# A nanobody against a plant acid phosphatase

The starting design was a 117-residue nanobody that lay against an acid phosphatase from a flowering plant, using all three CDRs and part of its framework.

Target sequence: MRLISPPRSVKLNLLNLIITATISLIEHRKVPLLLWYSIKRASAYIIVLSSYSAYGKYTPQNQWLEEELPKVNRRETPWLIVLMHSPWYNSYDYHYMEGETMRVMYESWFVKYKVDVVFAGHVHAYERSERISNIAYNILNGRCVPVRDLTAPVYITIGDGGNIEGLATNMTYPQPEYSAYREASFGHAIFDIKNRTHAYYGWHRNQDGYAVEADTMWFYNRYWHPVDDSTNPDS

Starting nanobody: QVQLVESGGGLVQSGDSLRLSCTASGRISDFLYIGWYRQAPGKRRELVADIDRDGDKYYADSVKGRFTISRDNTKDTVYLQMNSLKPEDTAVYYCNAGTRSSPNEYWGKGTQVTVSS

Folding the sequences together gives this model.
Amino acid sequence: MRLISPPRSVKLNLLNLIITATISLIEHRKVPLLLWYSIKRASAYIIVLSSYSAYGKYTPQNQWLEEELPKVNRRETPWLIVLMHSPWYNSYDYHYMEGETMRVMYESWFVKYKVDVVFAGHVHAYERSERISNIAYNILNGRCVPVRDLTAPVYITIGDGGNIEGLATNMTYPQPEYSAYREASFGHAIFDIKNRTHAYYGWHRNQDGYAVEADTMWFYNRYWHPVDDSTNPDS
Amino acid sequence: QVQLVESGGGLVQSGDSLRLSCTASGRISDFLYIGWYRQAPGKRRELVADIDRDGDKYYADSVKGRFTISRDNTKDTVYLQMNSLKPEDTAVYYCNAGTRSSPNEYWGKGTQVTVSS
């Protein structure tokens, strides 16, 4: 009997992945939510950044990331995922704009190296961005504003279900154009990598159970299939 | 829908050469990638070599310098020239591709390569 399985298939439970990455660093004898590092897991290269460590130009984290991104071999690990604590594209009042300094430092690298998706916590609610960037300089009016950018990552905030203070209390209104979906609920998500070009993403509210997907998206790999996340998911 | 048909496998001795062919039912110029995986008994399927949409070639460390991938767009065929074969190269070799027109990943049925000492 020949068993043919996809060599790159993997399901990533995103809340557990963040927790597991933290535990893995503790197993290396440190308390490391303040450290940066990378992990390979099946077909994914996962970069963990520290929002609470120094990240400016000439810092060890900045230098490390600048050297790490070009090392990623998109043939061995087609999917490039970044995990961080503080979200960059956040439309809730809670922790509003706390990620802006880090975003300005690193976002152009994420676009350049075709990061597929960025996951964050910190805000105790759910939000998924469009593929979005805010790196273009507008000479005519001197403003940089977020624009849809098919080459850019999707940014996803997944709130932790154990927070004593509860859900984030207020969204900013109207929902900004960079925000594709938001909901003041706790939940968990699965990033189900099918092959080097496609992954299926589903987010579930904690109260609903796994059969109900409250937010879903087909991800098309930025490196291997960079042109169209909007293609029909049933093809 | 794309079909991929491999050929050129066989039994050879250590140090010999083989050339594998993968012929596609569609135009390989439309592919995002096309290349070769292999799977030895009891092991995971591993990437051997591919050509991306820009024409850039990749080789696994275990085959660099010995294997060469090439394509002929007029024949819709990709070749894997395997030189200086070792017993460790014994595996079923699979052609693999993805296209712009479909989210599907395509696989051939495989061709056996056996390298005896």

All structures and changes in binding described here were computed, and none was measured. Numbering runs sequentially along each chain and follows no antibody scheme.

Two target arginines sat at the heart of the site. R75 met the nanobody's L47, D50, D52 and Y58, while R196 met its Y33, Y37 and D50. CDR1 rested against target T197, W224 and H225, and CDR3 reached target N195 and H198. Each candidate was built from the best design so far, the template, and compared with it.

## The loops around target N195, T197 and R75

The first candidate carried E105L, replacing a CDR3 glutamate that lay against target N195. Put simply, the nanobody was predicted to stick far less tightly. It could no longer be placed reliably, so its new contacts were unknown. Leucine probably suited this polar patch poorly.

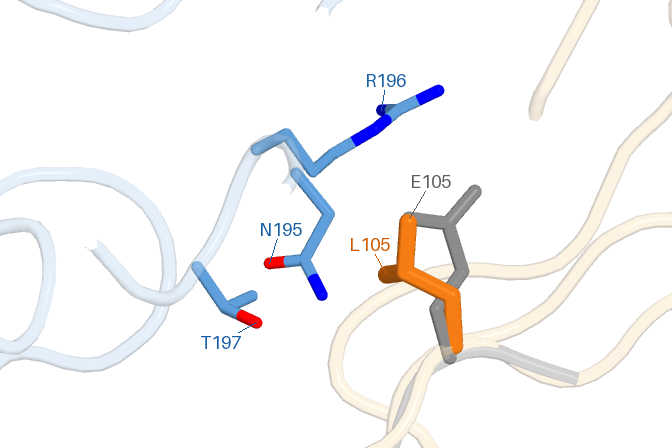
E105L laid onto the template's pose, with the old side chain gray, the new one orange and target N195, R196 and T197 blue. Each close-up shows one of several predicted models, with close polar atoms joined by dashes; some don't hold up in repeat predictions, and the text doesn't count them.

L32W enlarged a CDR1 leucine that nestled against target T197 and H225. When it was introduced into the template, predicted binding was greatly weakened. No dependable pose emerged, and the indole may have been too bulky for the space.

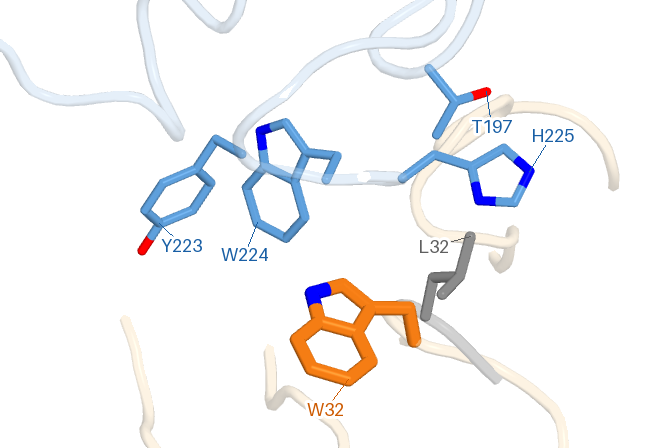
L32W laid onto the template's pose near target T197, W224 and H225.

Y58D put a carboxylate where a CDR2 tyrosine had leaned on target R75. Computed affinity showed a steep decline from the template, and the binding mode became uncertain. An acid beside arginine can be favorable, but a short aspartate presumably could not replace the ring's broad surface.

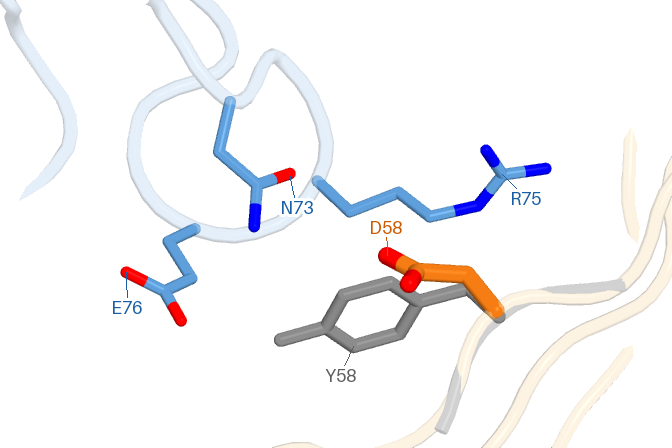
Y58D laid onto the template's pose beside target N73, R75 and E76.

The next candidate combined D52N, Y58I and P103R. The aspartate had formed a salt bridge with target R75 and touched W224, the tyrosine had also met R75, and the proline had rested on target H198. On this prediction, the trio would make binding much weaker. Without a trustworthy pose, the loss could not be divided among them.

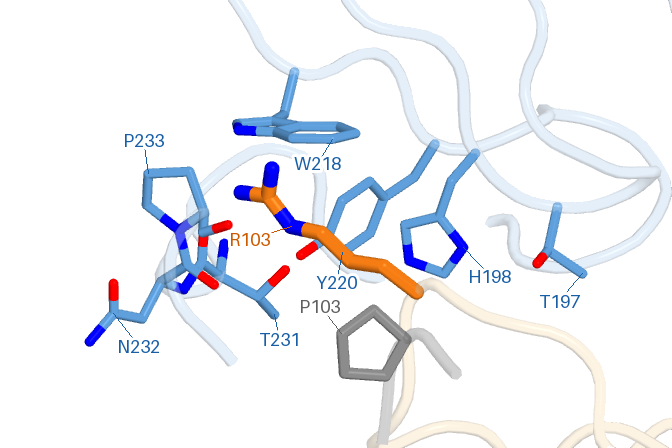
P103R laid onto the template's pose near target H198, W218 and Y220.

## CDR1 and CDR2 between target W224 and R75

Y33L, I51L and D52Y came together. Nanobody Y33 had lain across target R196, T197 and W224, I51 had no consistent partner, and D52 had spanned target R75 and W224. With these mutations, modelled binding came out far weaker than for the template, with no settled placement. Losing one ring or crowding in another could each have contributed.

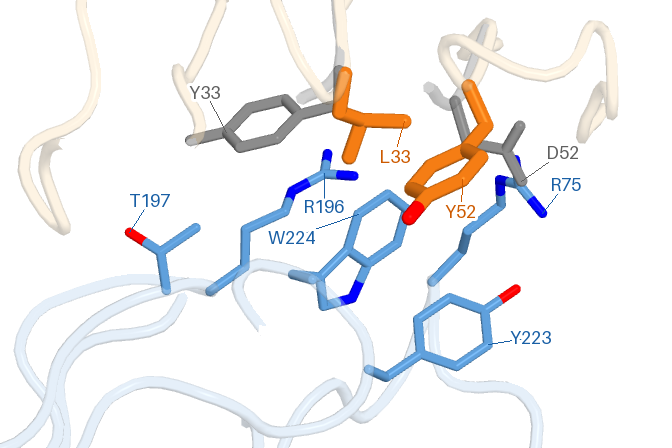
Y33L and D52Y laid onto the template's pose near target R75, R196, T197 and W224.

Y33V alone shortened the side chain that had covered target R196, T197 and W224. The prediction classed this mutant as strongly affinity-reducing. Its pose was unreliable, but valine seemed too small to span those residues.

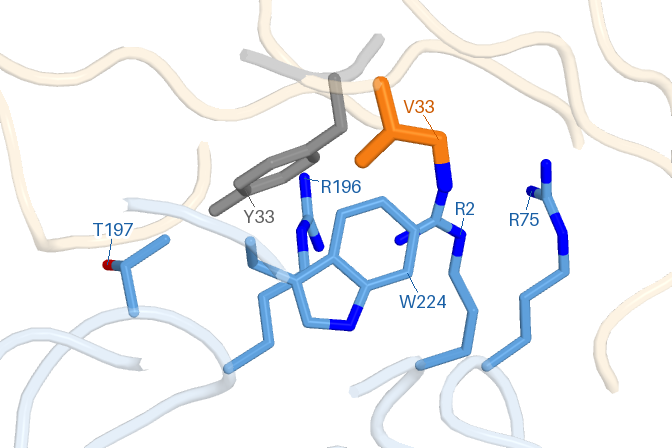
Y33V with target R75, R196, T197 and W224.

Y58T exchanged the ring on target R75 for a small polar side chain. In short, this binder was expected to hold on much less tightly. It found no convincing pose, which suggested that a hydroxyl was no substitute for the whole tyrosine.

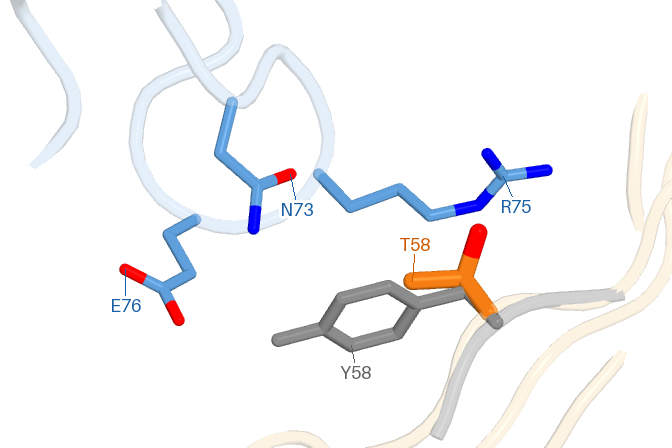
Y58T laid onto the template's pose beside target N73, R75 and E76.

Y33R placed a long cation where the tyrosine had met target R196, T197 and W224. Once it entered the template, computed binding was sharply weakened, and the new contacts could not be assigned. Repulsion from target R196 was plausible, though the missing ring would explain valine's result too.

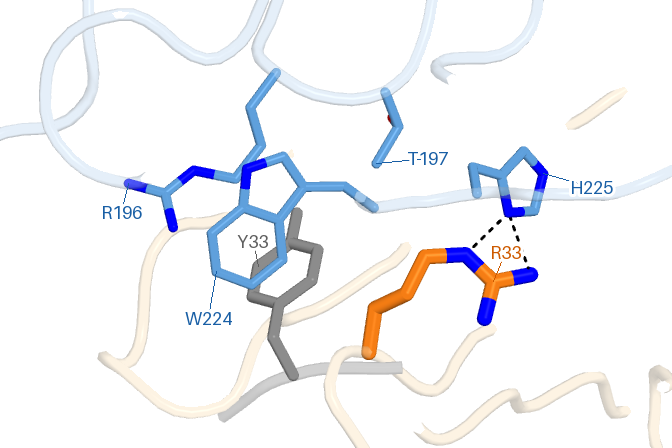
Y33R with target R196, T197, W224 and H225.

L32W returned alongside R53E and N96H. The leucine had touched target T197 and H225, the CDR2 arginine had lain on target P226, and the CDR3 asparagine had only grazed target R196. Predicted affinity fell far below the template's, again without a secure pose. L32W had done as much alone, so little could be learned about its companions.

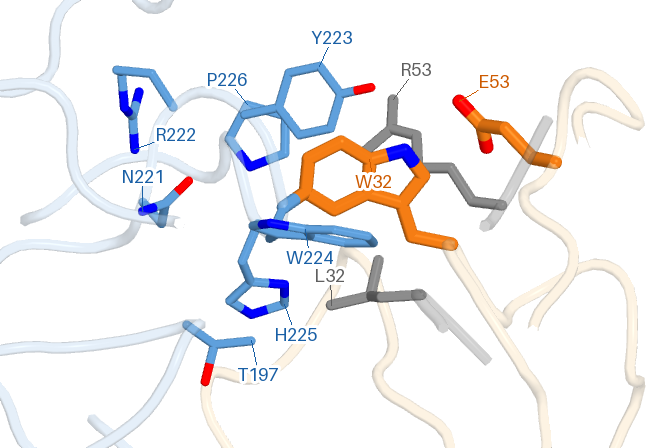
L32W and R53E with target T197, W224, H225 and P226.

Another candidate joined Y33F, D50I and D52S. It removed the hydroxyl from the ring on target R196, T197 and W224, along with two acids: D50 had paired with target R75 and R196, and D52 with R75. By this calculation, binding would be much weaker. The placement was doubtful, and no single mutation could be blamed, although stripping both acids from a basic patch may have been costly.

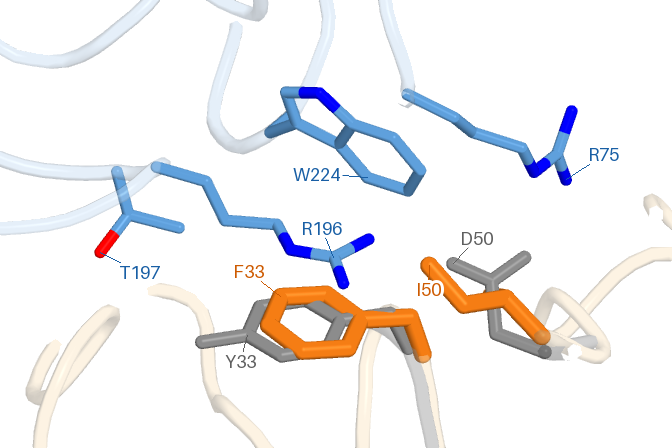
Y33F and D50I laid onto the template's pose near target R75, R196 and W224.

L32S, Y58Q and E105Y changed one residue in each CDR, where the originals had touched target T197 and H225, R75, and N195, respectively. With all three, predicted binding came out far below the template's. No clear pose accounted for this, but each position had already been sensitive to a single mutation.

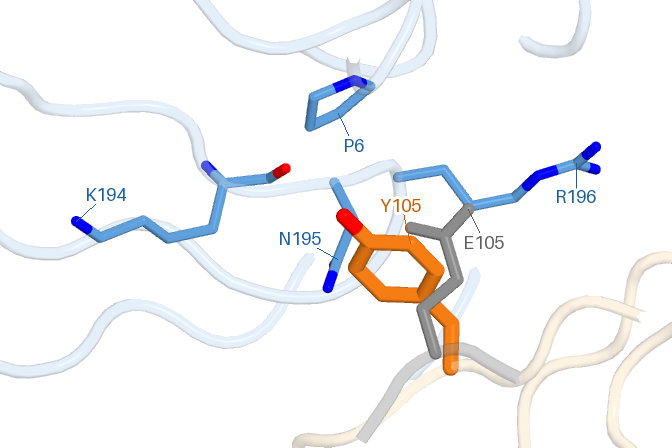
E105Y laid onto the template's pose near target K194, N195 and R196.

D52S was then tried alone, replacing the aspartate that had paired with target R75 and touched W224. This mutant was predicted to be strongly affinity-enhancing, and it became the template.

Serine kept the contact with target W224 but gave up the salt bridge, and the nanobody shifted. Its Y37 and R45 now met target P6, and its L47 formed a backbone-to-backbone hydrogen bond with target I4, while Y37 lost a hydrogen bond to target R8. The neutral side chain may have let the framework settle more favorably. The result also suggested that the earlier loss with D52S depended on Y33F, D50I or both.

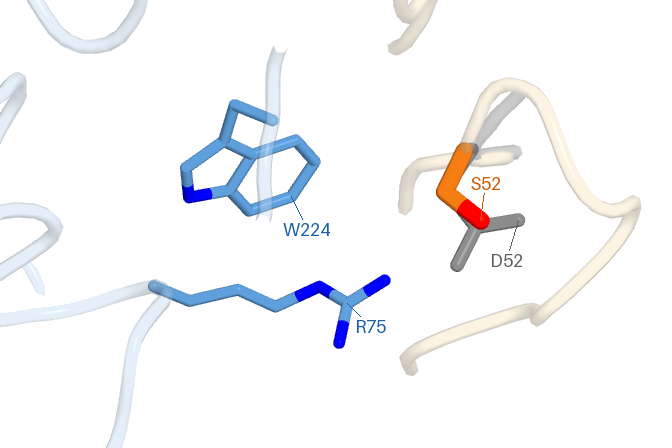
D52S near target R75 and W224, with the old binder laid onto the new pose.

F31L, S52K and T99I were added to that template. The CDR1 phenylalanine had made no lasting contact, the serine had touched target W224, and the CDR3 threonine had brushed target H198. Put simply, the modelled nanobody stuck more tightly, and all three mutations were carried forward.

Nanobody K52 lay along target Y223 and W224 and hydrogen-bonded to the Y223 backbone, while its L31 and I99 had no steady partners. Target R196 gained a salt bridge with nanobody E105 and lost the one with D50. Lysine's long aliphatic stem and donor tip offered a plausible explanation, but its contribution was not isolated.

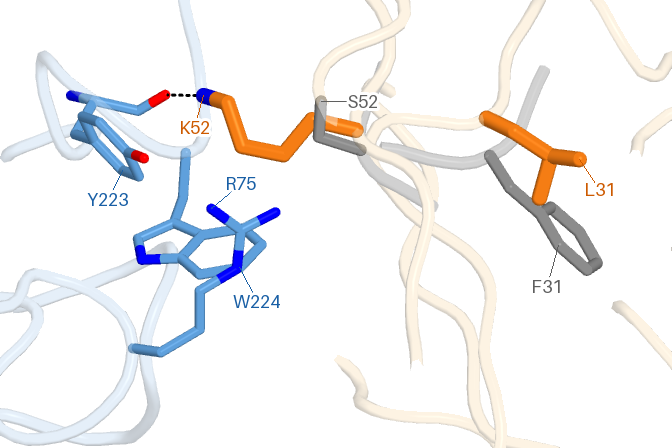
S52K and F31L with target R75, Y223 and W224.

## The loops near target H198 and D229

L32F, D56G and P103I followed. The leucine had touched target T197 and H225, the CDR2 aspartate had formed a salt bridge with target R75, and the proline had sat on target H198 with a backbone hydrogen bond to N195. When these entered the template, predicted binding was greatly weakened, so they were dropped.

Nanobody F32 and I103 kept the old partners, and I103 added target W218. However, G56 scarcely reached target R75, and nanobody R100 lost its packing against target H225 and its hydrogen bond to the P226 backbone. The missing salt bridge, or disturbance of R100 by the larger F32, might have been responsible.

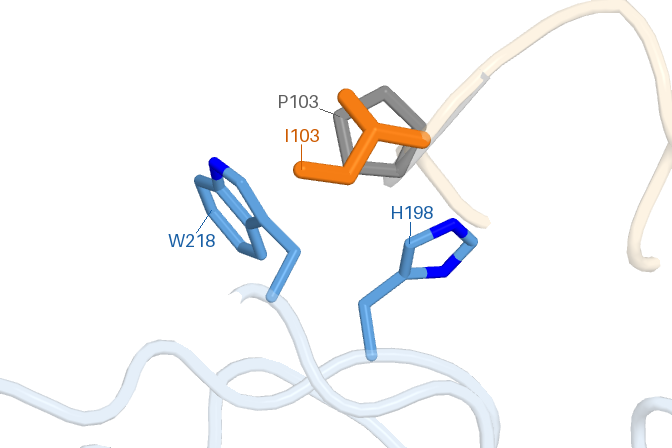
P103I with target H198 and W218.

P103L changed only the proline beside target H198 and N195. Computed affinity showed no real departure from the template, which was retained. Leucine preserved both contacts and added target W218, apparently to no net benefit. This hinted that the preceding loss owed more to L32F or D56G, although leucine and isoleucine need not behave alike.

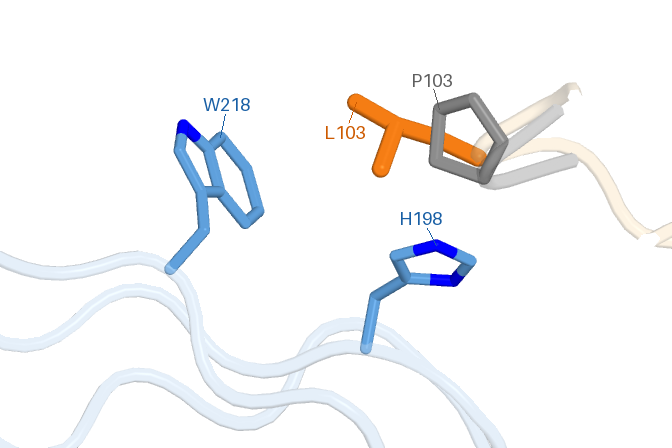
P103L with target H198 and W218.

Y33V, R53S and Y58L replaced the ring on target R196, T197 and W224, an arginine now paired with target D229, and the ring on target I4 and R75. On this prediction, they would make binding far weaker, and the template stood. No reliable pose remained, but the loss fitted the earlier sensitivity of both tyrosines.

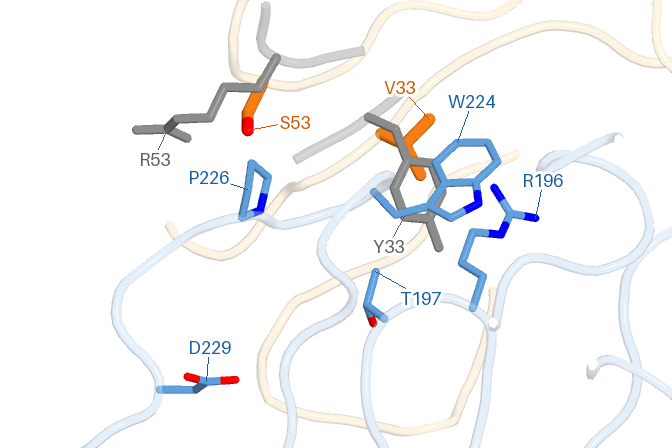
Y33V and R53S with target R196, W224, P226 and D229.

## The whole interface

The best design carried F31L, D52K (by way of serine) and T99I. Its interface was modelled with confidence, and its predicted binding was far better than that of the start.

Final nanobody: QVQLVESGGGLVQSGDSLRLSCTASGRISDLLYIGWYRQAPGKRRELVADIKRDGDKYYADSVKGRFTISRDNTKDTVYLQMNSLKPEDTAVYYCNAGIRSSPNEYWGKGTQVTVSS

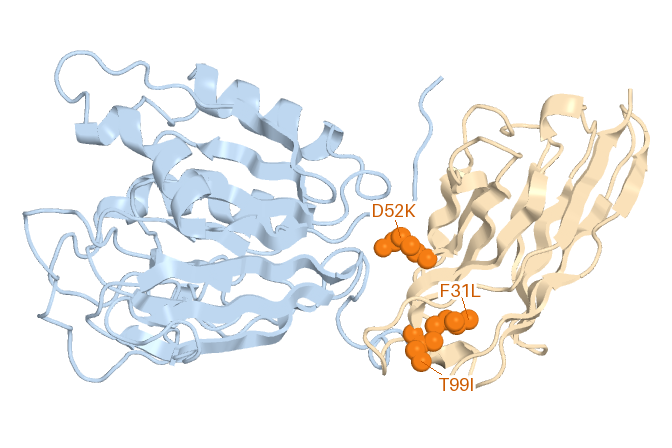
The final complex, with the target pale blue, the nanobody pale orange and the side chains that differ from the start as orange spheres.

The predictions favored a binder with tyrosine at 33, across target R196, T197 and W224, and at 58, against target I4 and R75. They favored leucine at 32, glutamate at 105 beside target N195 and R196, and probably aspartates at 50 and 56 for target R75, although those two were never changed alone. Binder position 52 did better with serine than aspartate, and the best design used lysine there to reach target Y223. Position 103 accepted proline or leucine. The changes to avoid, on these predictions, were removing either aromatic ring, adding bulk at 32 and making 105 hydrophobic.